# Nanobody design against a putative pterin-4-alpha-carbinolamine dehydratase

The target is a putative pterin-4-alpha-carbinolamine dehydratase from Gammaproteobacteria.

Target sequence: MTDLADRKCKNCEKDAIALNQNEIKSFLNSVNAEWQLVENGKSIKRAFKFPVYSRTIAFVNAVAWIATEEAHHPEMTIGYNYCEVSYSTHSINALTENDFICAAKIDLLVN

Starting nanobody binder, numbered sequentially rather than by an antibody scheme: DVQLQASGGGSVQAGGSLRLSCVASQNIFGNHPAGWYRQVPGSQRERVALILFDFINYAGSVEGRFTISRDNAKNSIYLQMNNLKPEDSAVYYCRAVRRGSYWGQGTQVTVSS

Modelled complex:
Amino acid sequence: MTDLADRKCKNCEKDAIALNQNEIKSFLNSVNAEWQLVENGKSIKRAFKFPVYSRTIAFVNAVAWIATEEAHHPEMTIGYNYCEVSYSTHSINALTENDFICAAKIDLLVN
Amino acid sequence: DVQLQASGGGSVQAGGSLRLSCVASQNIFGNHPAGWYRQVPGSQRERVALILFDFINYAGSVEGRFTISRDNAKNSIYLQMNNLKPEDSAVYYCRAVRRGSYWGQGTQVTVSS
């Protein structure tokens, strides 16, 4: 079975096409259920918790690596024992497949 | 392109230990997600452990009993399995992720009551 996490983010930011509501619902079913649709359907986010800061930062570095490899970057809010990761395609202020590909790759780290 | 070779499986009594090894044909484990998965016939592969840089995560059923480690000089990852239980019996696969997945051929682990 082909996993969403096995796909590559597309390098067409100027020509990005926003997902419609049905596509968003379908992609949400392909990622962990903790990813939530926010910003009136323009972003997804998931909060991750850890017992200590060093574990939190290790996760943050892993997410940063994924983002760098895919050339598609999240917003992250980092505390002592948590990291909230938010994805959106800022060039069009909407969700694209890339947002869900990166979410699926992050899911591999913890699920 | 990248080839992974898993080894170290075998048969042990419950409570015993095994150490699995996975060697890559090129340097991949130092900067790409890697881990161990297991599969019982008729089921999907399930994650056992994952490592990327300092980030390590385990399936809840093995946490405290299994330890993943990496030796970049040998292009290898390992899984130390302690206090083995019959429910740990499965074929174990190593995985590395770089734009897609590379899988090792499985190594059988069998734990007797």

All structures and binding outcomes here are computed predictions, with no assay behind them.

## 1. Asp54→Leu + Asn57→Thr + Arg99→Leu

In the binder's CDR2, Asp54 grazes target Ala58, and Asn57 hydrogen-bonds to the backbone of target Leu109 and Val110. In CDR3, Arg99 rests on target Lys8, bonds to the Glu69 backbone and forms a salt bridge with Glu70.

Together, the substitutions weaken predicted affinity, so the starting design remains the baseline. No reliable pose emerges, and lost polar contacts are only a possible cause.

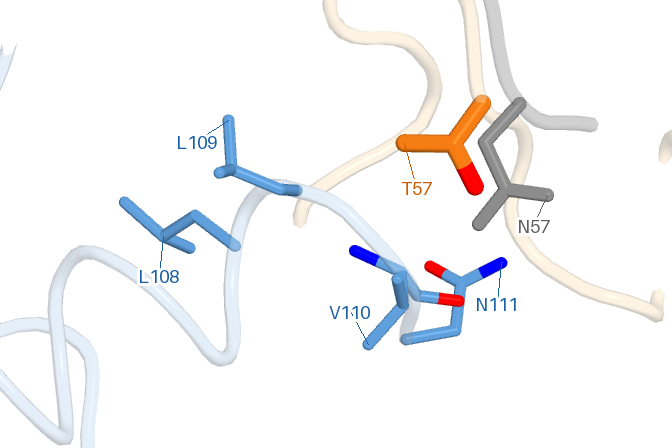
Asn57→Thr near target Leu108 to Asn111, with the old side chain gray, the new one orange and target residues blue. Throughout, dashed lines are the polar contacts of just the one model drawn; the description keeps to bonds found in a majority of the models.

## 2. Pro33→Val + Asn57→Met + Ser101→His

The binder's Pro33, in CDR1, lies against target Trp65. Asn57 bonds to the target backbone, and Ser101 in CDR3 hydrogen-bonds to target Asp6.

Modelling suggests poorer binding, and the variant is dropped. Its placement is uncertain. Methionine lacks asparagine's hydrogen-bonding amide, but either of the other substitutions could also be responsible.

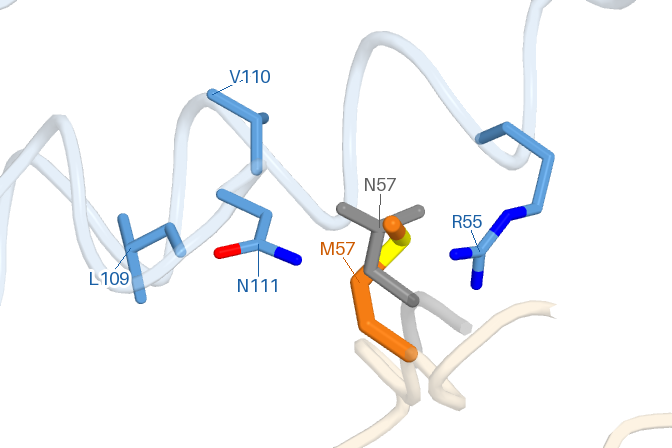
Asn57→Met near target Arg55, Leu109, Val110 and Asn111.

## 3. Asn31→Leu

The binder's Asn31, in CDR1, hydrogen-bonds through its backbone to target Trp65.

The variant is predicted to perform worse than the baseline and is not kept. It has no dependable pose. Leucine could make the same backbone bond, so the contacts do not explain the loss.

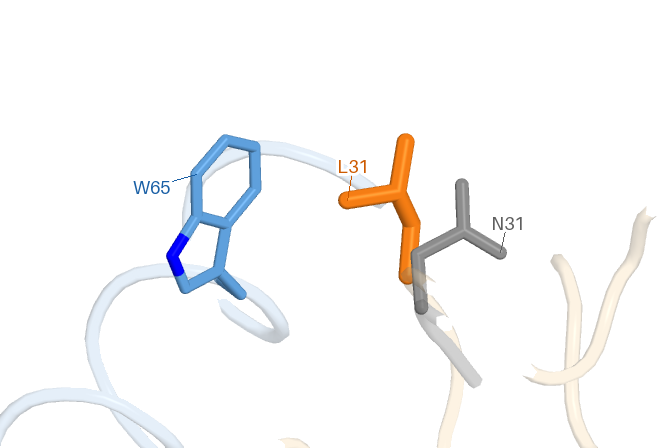
Asn31→Leu beside target Trp65.

## 4. His32→Phe + Phe53→Gly + Arg99→Gly

The binder's His32 (CDR1) and Phe53 (CDR2) both lean on target Trp65, while Arg99 reaches target Lys8, Glu69 and Glu70.

The computed effect on binding is unfavorable, and the baseline stands. The complex is poorly defined. Glycines remove side-chain contacts and can loosen loops, which may contribute.

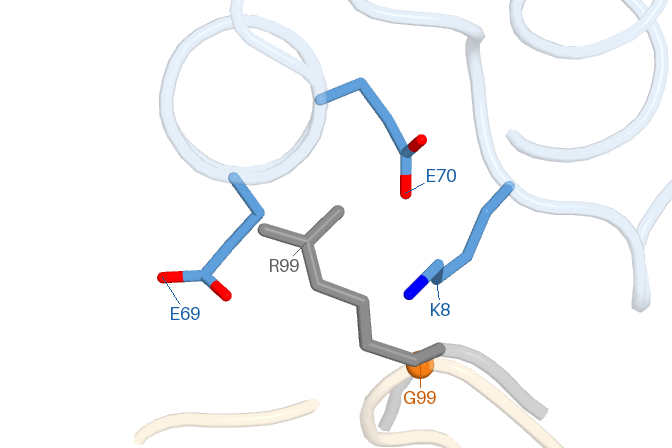
Arg99→Gly, overlaid on the earlier design's pose, with target Lys8, Glu69 and Glu70.

## 5. Asn31→Phe + Phe55→Met + Arg95→Tyr

Binder Asn31 bonds to target Trp65. In CDR2, Phe55 covers target Ala58, Phe59 and Leu109. In CDR3, Arg95 pairs with target Asp6 and touches Leu108.

Introduced into the baseline, the set produces a predicted loss in binding and is discarded. No trustworthy pose results. Giving up the ring at 55 or the salt bridge at 95 could each be costly.

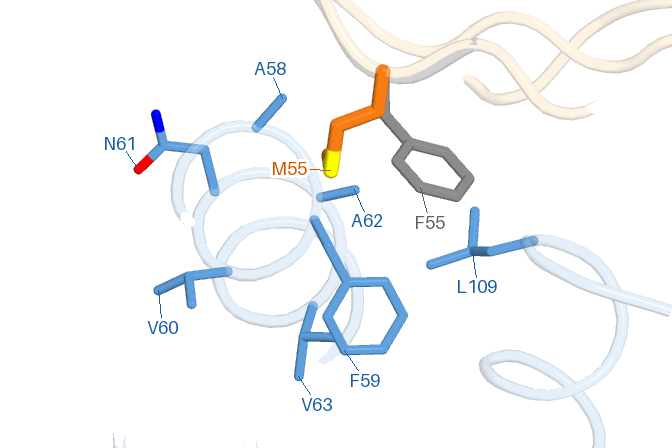
Phe55→Met, overlaid on the earlier design's pose, with target Ala58 to Val63 and Leu109.

## 6. Asn31→Asp + Leu50→Phe + Leu52→Ile

Alongside Asn31 at target Trp65, this step changes two binder leucines in CDR2. Leu50 meets target Leu108 and Leu109, and Leu52 meets target Ala62 and Trp65.

Predicted affinity falls, and the baseline is unchanged. The binder cannot be placed with confidence. Both leucine replacements remain hydrophobic, so shape may matter here, though the new charge at 31 is another candidate.

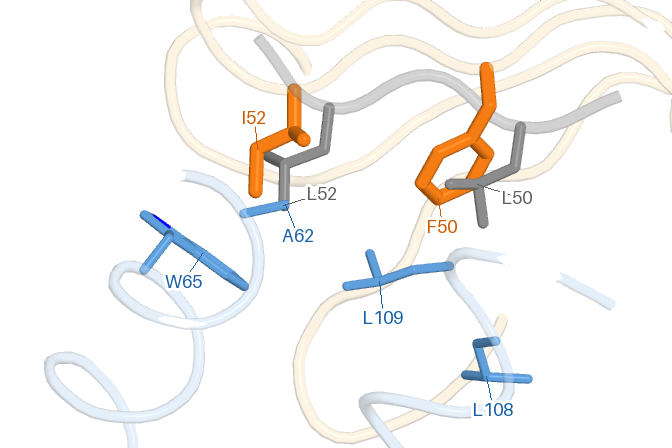
Leu52→Ile and Leu50→Phe with target Ala62, Trp65, Leu108 and Leu109.

## 7. Leu52→Met + Phe55→Val + Asn57→Val

All three binder residues are in CDR2. Leu52 and Phe55 cover the target helix that runs through Ala58 and Trp65, and Asn57 bonds to the backbone of target Leu109 and Val110.

The calculation points to poorer binding, so none is retained. The pose is unresolved. Valine may be too small to cover the surface that phenylalanine occupies.

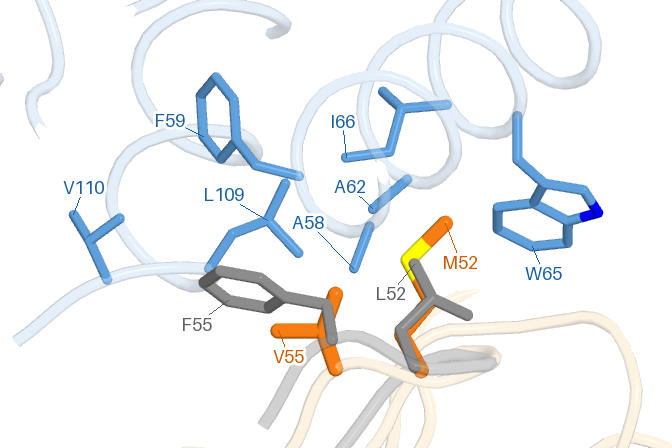
Phe55→Val and Leu52→Met with target Ala58, Phe59, Ala62, Trp65, Ile66, Leu109 and Val110.

## 8. Asp54→Val + Asn57→Met + Gly100→Arg

Binder Asp54 and Gly100 (CDR3) only brush target Ala58 and Asp6, respectively. Asn57 holds the target backbone at Leu109 and Val110.

The variant is expected to bind less well than the baseline and is set aside. No clear pose is found. It shares Asn57→Met with step 2, but neither step isolates that substitution.

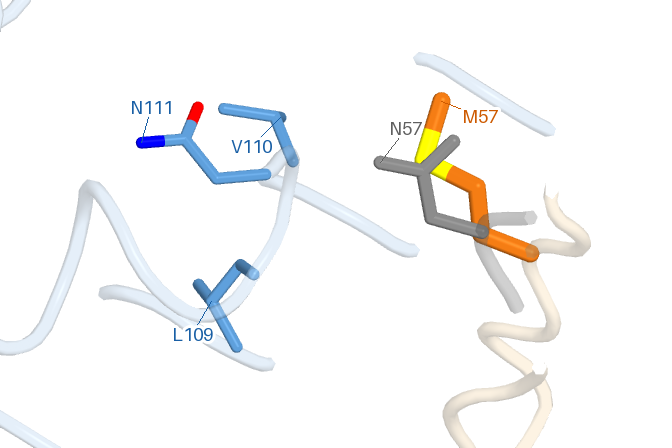
Asn57→Met beside target Leu109, Val110 and Asn111.

## 9. Leu50→Phe + Asn57→Gln + Arg99→Phe

Binder Leu50 sits on target Leu108 and Leu109, with Asn57 bonded to the neighboring backbone. Arg99 contacts target Lys8, Glu69 and Glu70.

The prediction for binding is unfavorable, and the baseline stays. Without a credible pose, the cause is open. Glutamine's longer reach could misplace the amide, or a ring at 50 could crowd the target's leucines.

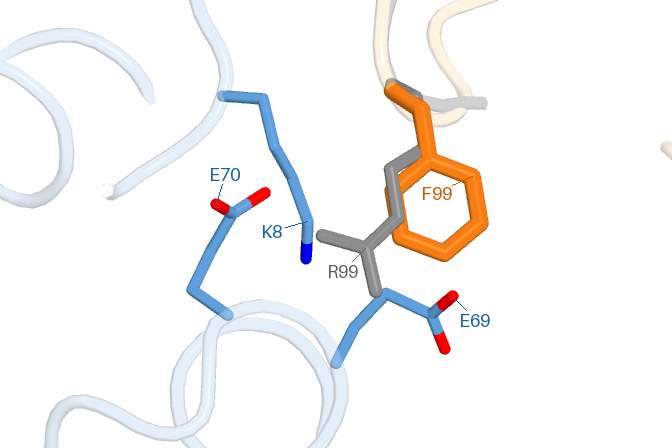
Arg99→Phe with target Lys8, Glu69 and Glu70.

## 10. Asp54→Ala

The binder's Asp54 makes only glancing contact with target Ala58.

The substitution produces essentially no net change in predicted binding and is not adopted. Ala54 touches Ala58 just as lightly. Binder Asn31 gains packing on target Trp65, and Leu52 on target Leu109. Meanwhile, binder His32 and Pro33 leave Trp65, and Arg99 loses its bond to target Glu69. These shifts appear to cancel, and the carboxylate seems dispensable.

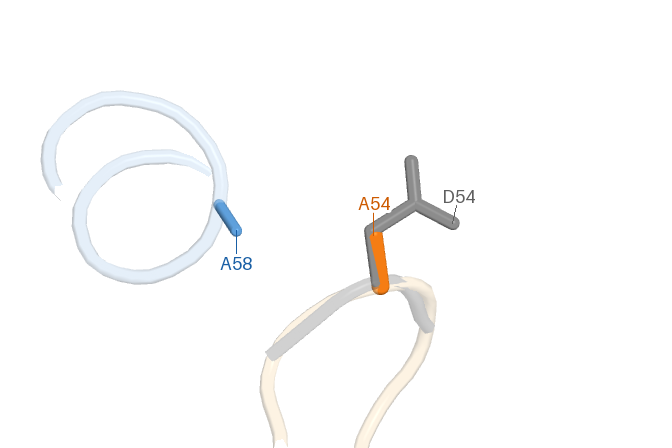
Asp54→Ala beside target Ala58.

## 11. Phe55→Leu

The binder's Phe55 fills a hydrophobic patch formed by target Ala58, Phe59 and Leu109.

Leucine here weakens predicted affinity, so phenylalanine stays. The variant has no convincing pose. This single substitution suggests that the patch needs a broad ring as well as hydrophobicity, consistent with the losses involving methionine and valine.

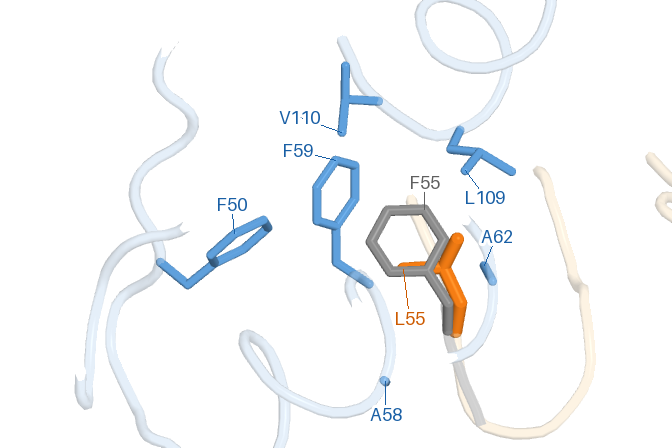
Phe55→Leu with target Phe50, Ala58, Phe59, Ala62, Leu109 and Val110.

## 12. Asn31→Leu + Phe53→Leu + Asp54→Ala

Binder Asn31 bonds to target Trp65 through its backbone, Phe53 lies against the same tryptophan, and Asp54 skims target Ala58.

Modelling suggests far better binding, and this variant becomes the baseline. Leu31 keeps the backbone bond and adds packing on Trp65, which Leu53 also touches. Ala54 still skims Ala58. Binder Leu52 gains target Ile66 and Leu109, and Phe55 gains target Ala62. Binder His32 and Pro33 come off Trp65, and Arg95 comes off target Leu108.

The leucines may fit around the tryptophan in a way that seats CDR2 more closely. Alone, Asn31→Leu is unfavorable and Asp54→Ala neutral, so the gain probably comes from Phe53→Leu or from the combination.

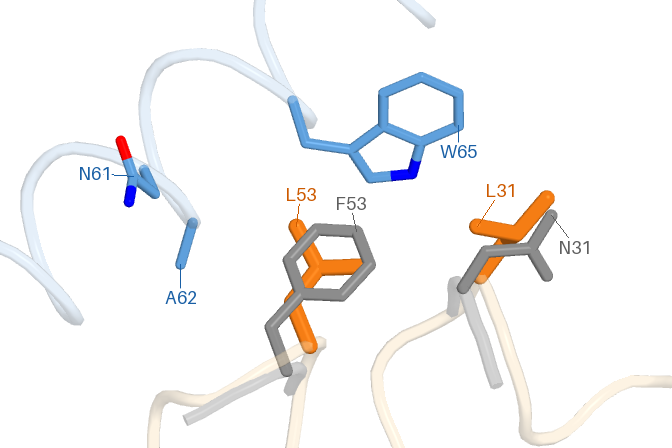
Phe53→Leu and Asn31→Leu with target Asn61, Ala62 and Trp65.

## 13. Leu52→Tyr + Phe55→Val + Asn57→Val

Binder Leu52 now nestles against target Ala62, Ile66 and Leu109. Phe55 spans target Phe50, Ala58, Phe59, Ala62, Leu109 and Val110, while Asn57 only grazes the last two.

The variant is predicted to perform far worse than the baseline and is dropped. No reliable pose remains. Enlarging 52 while shrinking 55 plausibly disrupts the hydrophobic center of the interface.

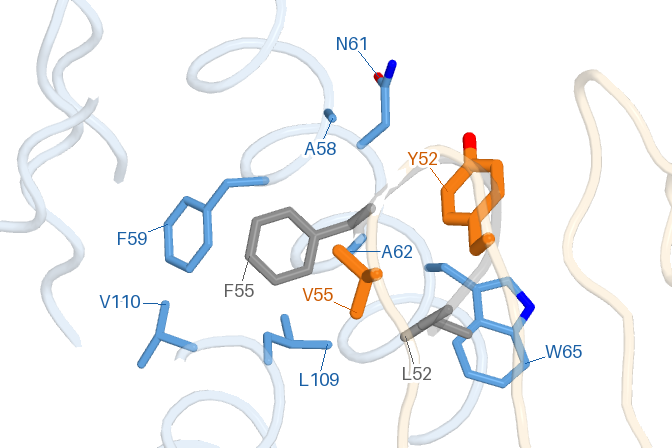
Phe55→Val and Leu52→Tyr with target Ala58, Phe59, Asn61, Ala62, Trp65, Leu109 and Val110.

## 14. Ser101→Lys

The binder's Ser101 hydrogen-bonds to target Asp6.

The computed effect on binding is unfavorable, and serine stays. Lys101 packs against Asp6 and forms a salt bridge with it, so the contacts alone do not explain the loss. Desolvating and ordering a long, charged side chain may cost more than the pairing returns.

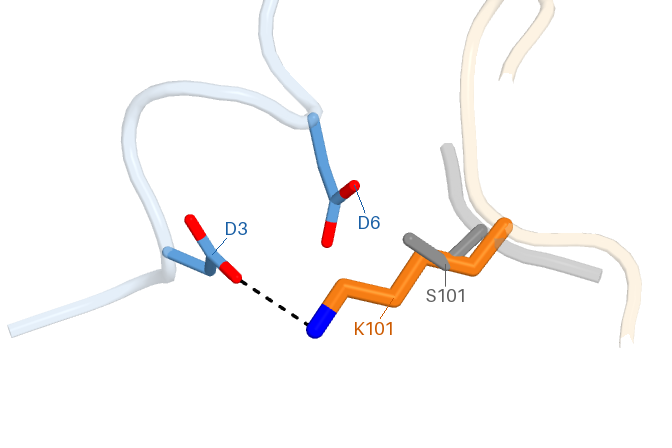
Ser101→Lys with target Asp3 and Asp6.

## 15. Arg99→Asn

In the current baseline, the binder's Arg99 only leans on target Lys8, without its earlier bonds to Glu69 and Glu70.

The substitution produces a gain in predicted binding and joins the baseline. Asn99 makes just faint contact with target Asp6 and Lys8. The benefit may come from removing a positive charge next to the lysine.

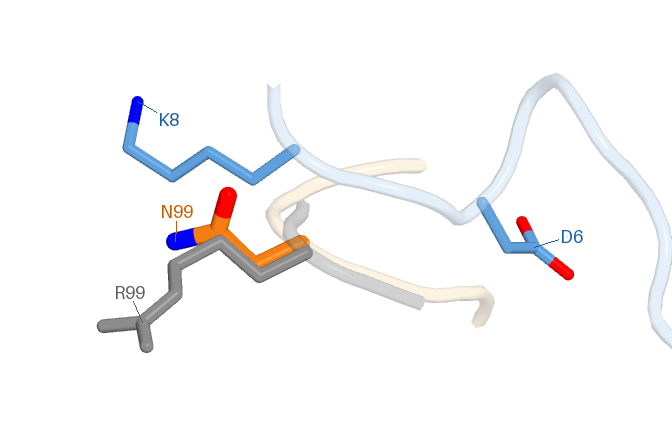
Arg99→Asn with target Asp6 and Lys8.

## 16. Asn57→Asp

The binder's Asn57 sits loosely beside target Leu109 and Val110.

Aspartate lowers predicted affinity and is not kept. Asp57 hydrogen-bonds to target Asn111, including its backbone, and binder framework residue Arg47 gains a bond to the target Leu108 backbone. The extra bonds do not account for the outcome. One possibility is that a negative charge is poorly tolerated so near the end of the target chain.

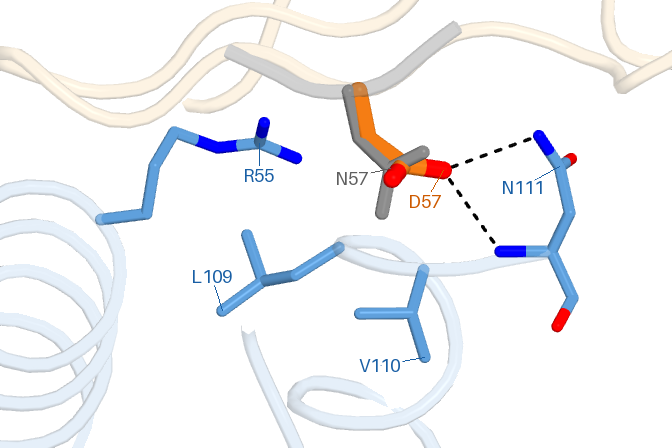
Asn57→Asp with target Arg55, Leu109, Val110 and Asn111.

## 17. Leu31→Gln + Leu52→Val + Asn99→Gly

Binder Leu31 packs against and bonds to target Trp65. Leu52 contacts target Ala62, Ile66 and Leu109, and Asn99 brushes target Asp6 and Lys8.

The calculation suggests much poorer binding, and the baseline stands. The pose becomes uncertain. A polar residue at 31 and a shorter one at 52 probably weaken the hydrophobic packing, though their effects cannot be separated from the glycine's.

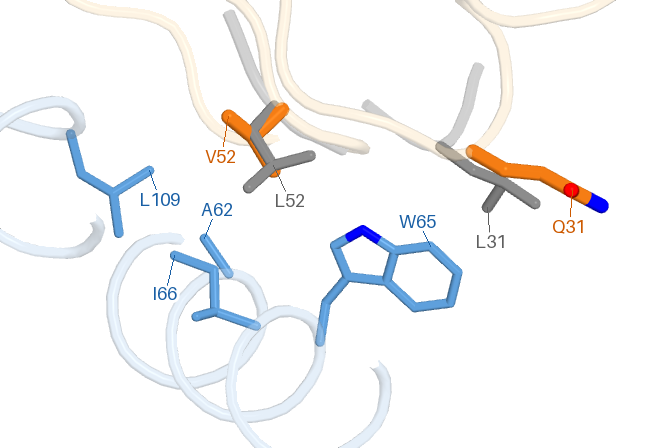
Leu52→Val and Leu31→Gln with target Ala62, Trp65, Ile66 and Leu109.

## 18. Ala34→Ser + Arg98→Lys + Asn99→Trp

Binder Ala34 (CDR1) and Arg98 (CDR3) have no consistent target contact, and Asn99 lightly touches target Asp6 and Lys8.

The variant is predicted to perform better than the baseline and replaces it. Ser34 and Lys98 also lack steady contacts, while Trp99 packs against target Lys8 and Glu70 and hydrogen-bonds to Glu70. An indole can cover the aliphatic parts of these side chains and donate a hydrogen bond without adding charge. That makes it the likeliest contributor, although it is not tested alone.

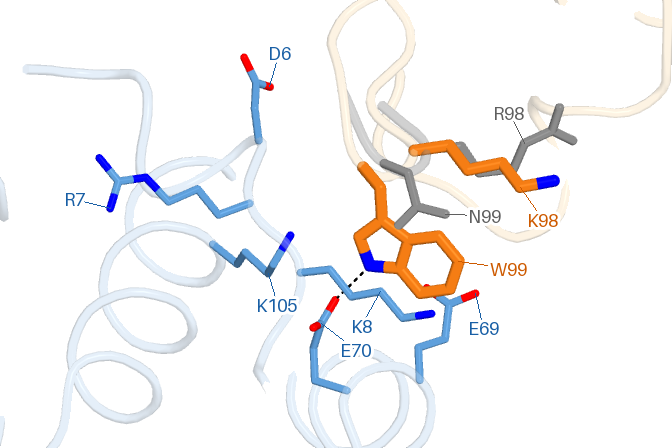
Asn99→Trp and Arg98→Lys with target Asp6, Arg7, Lys8, Glu69, Glu70 and Lys105.

## The best design and what the target favors

The design from step 18 is the best overall, with a confidently modelled interface and far better predicted binding than the start. It carries Asn31→Leu + Ala34→Ser + Phe53→Leu + Asp54→Ala + Arg98→Lys + Arg99→Trp.

Final sequence: DVQLQASGGGSVQAGGSLRLSCVASQNIFGLHPSGWYRQVPGSQRERVALILLAFINYAGSVEGRFTISRDNAKNSIYLQMNNLKPEDSAVYYCRAVKWGSYWGQGTQVTVSS

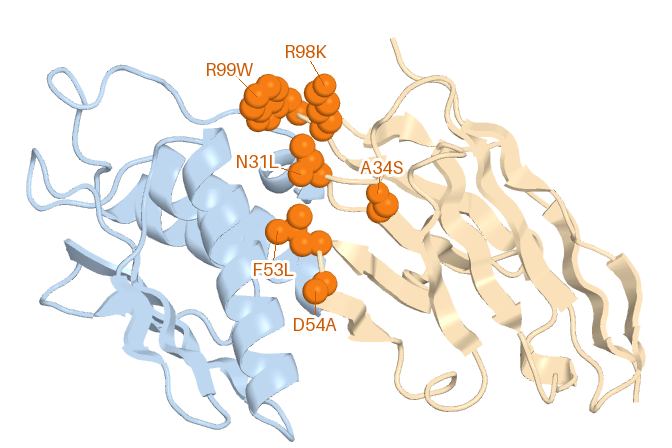
The whole final complex, with the target pale blue, the binder pale orange and side chains that differ from the start as orange spheres.

The predictions favor a closely fitted hydrophobic center on the target's helices. Binder Phe55 supplies a ring for the patch around target Phe59, and Leu52 fits among target Ala62, Ile66 and Leu109. Binder Leu50, Pro33 and Val97 cover target Leu108. At target Trp65, binder Leu31 and Leu53 are favored together, with a small Ala54 alongside.

Polar contacts line the edges. Binder Arg47 bonds to the backbone of target Val110 and Asn111, and the binder Ile56 backbone bonds to target Arg55. Binder Gly100 and Ser101 hold target Asp6. Position 99 appears to prefer an uncharged hydrogen-bond donor beside target Lys8, with tryptophan also reaching Glu70.

The predictions argue against smaller side chains at binder position 55 and, less directly, against reshaping Leu50 or Leu52. Every variant that replaces Asn57 also fares worse, though only aspartate is tested alone. New charges warrant caution: binder Asp57 and Lys101 each add contacts yet lower predicted binding.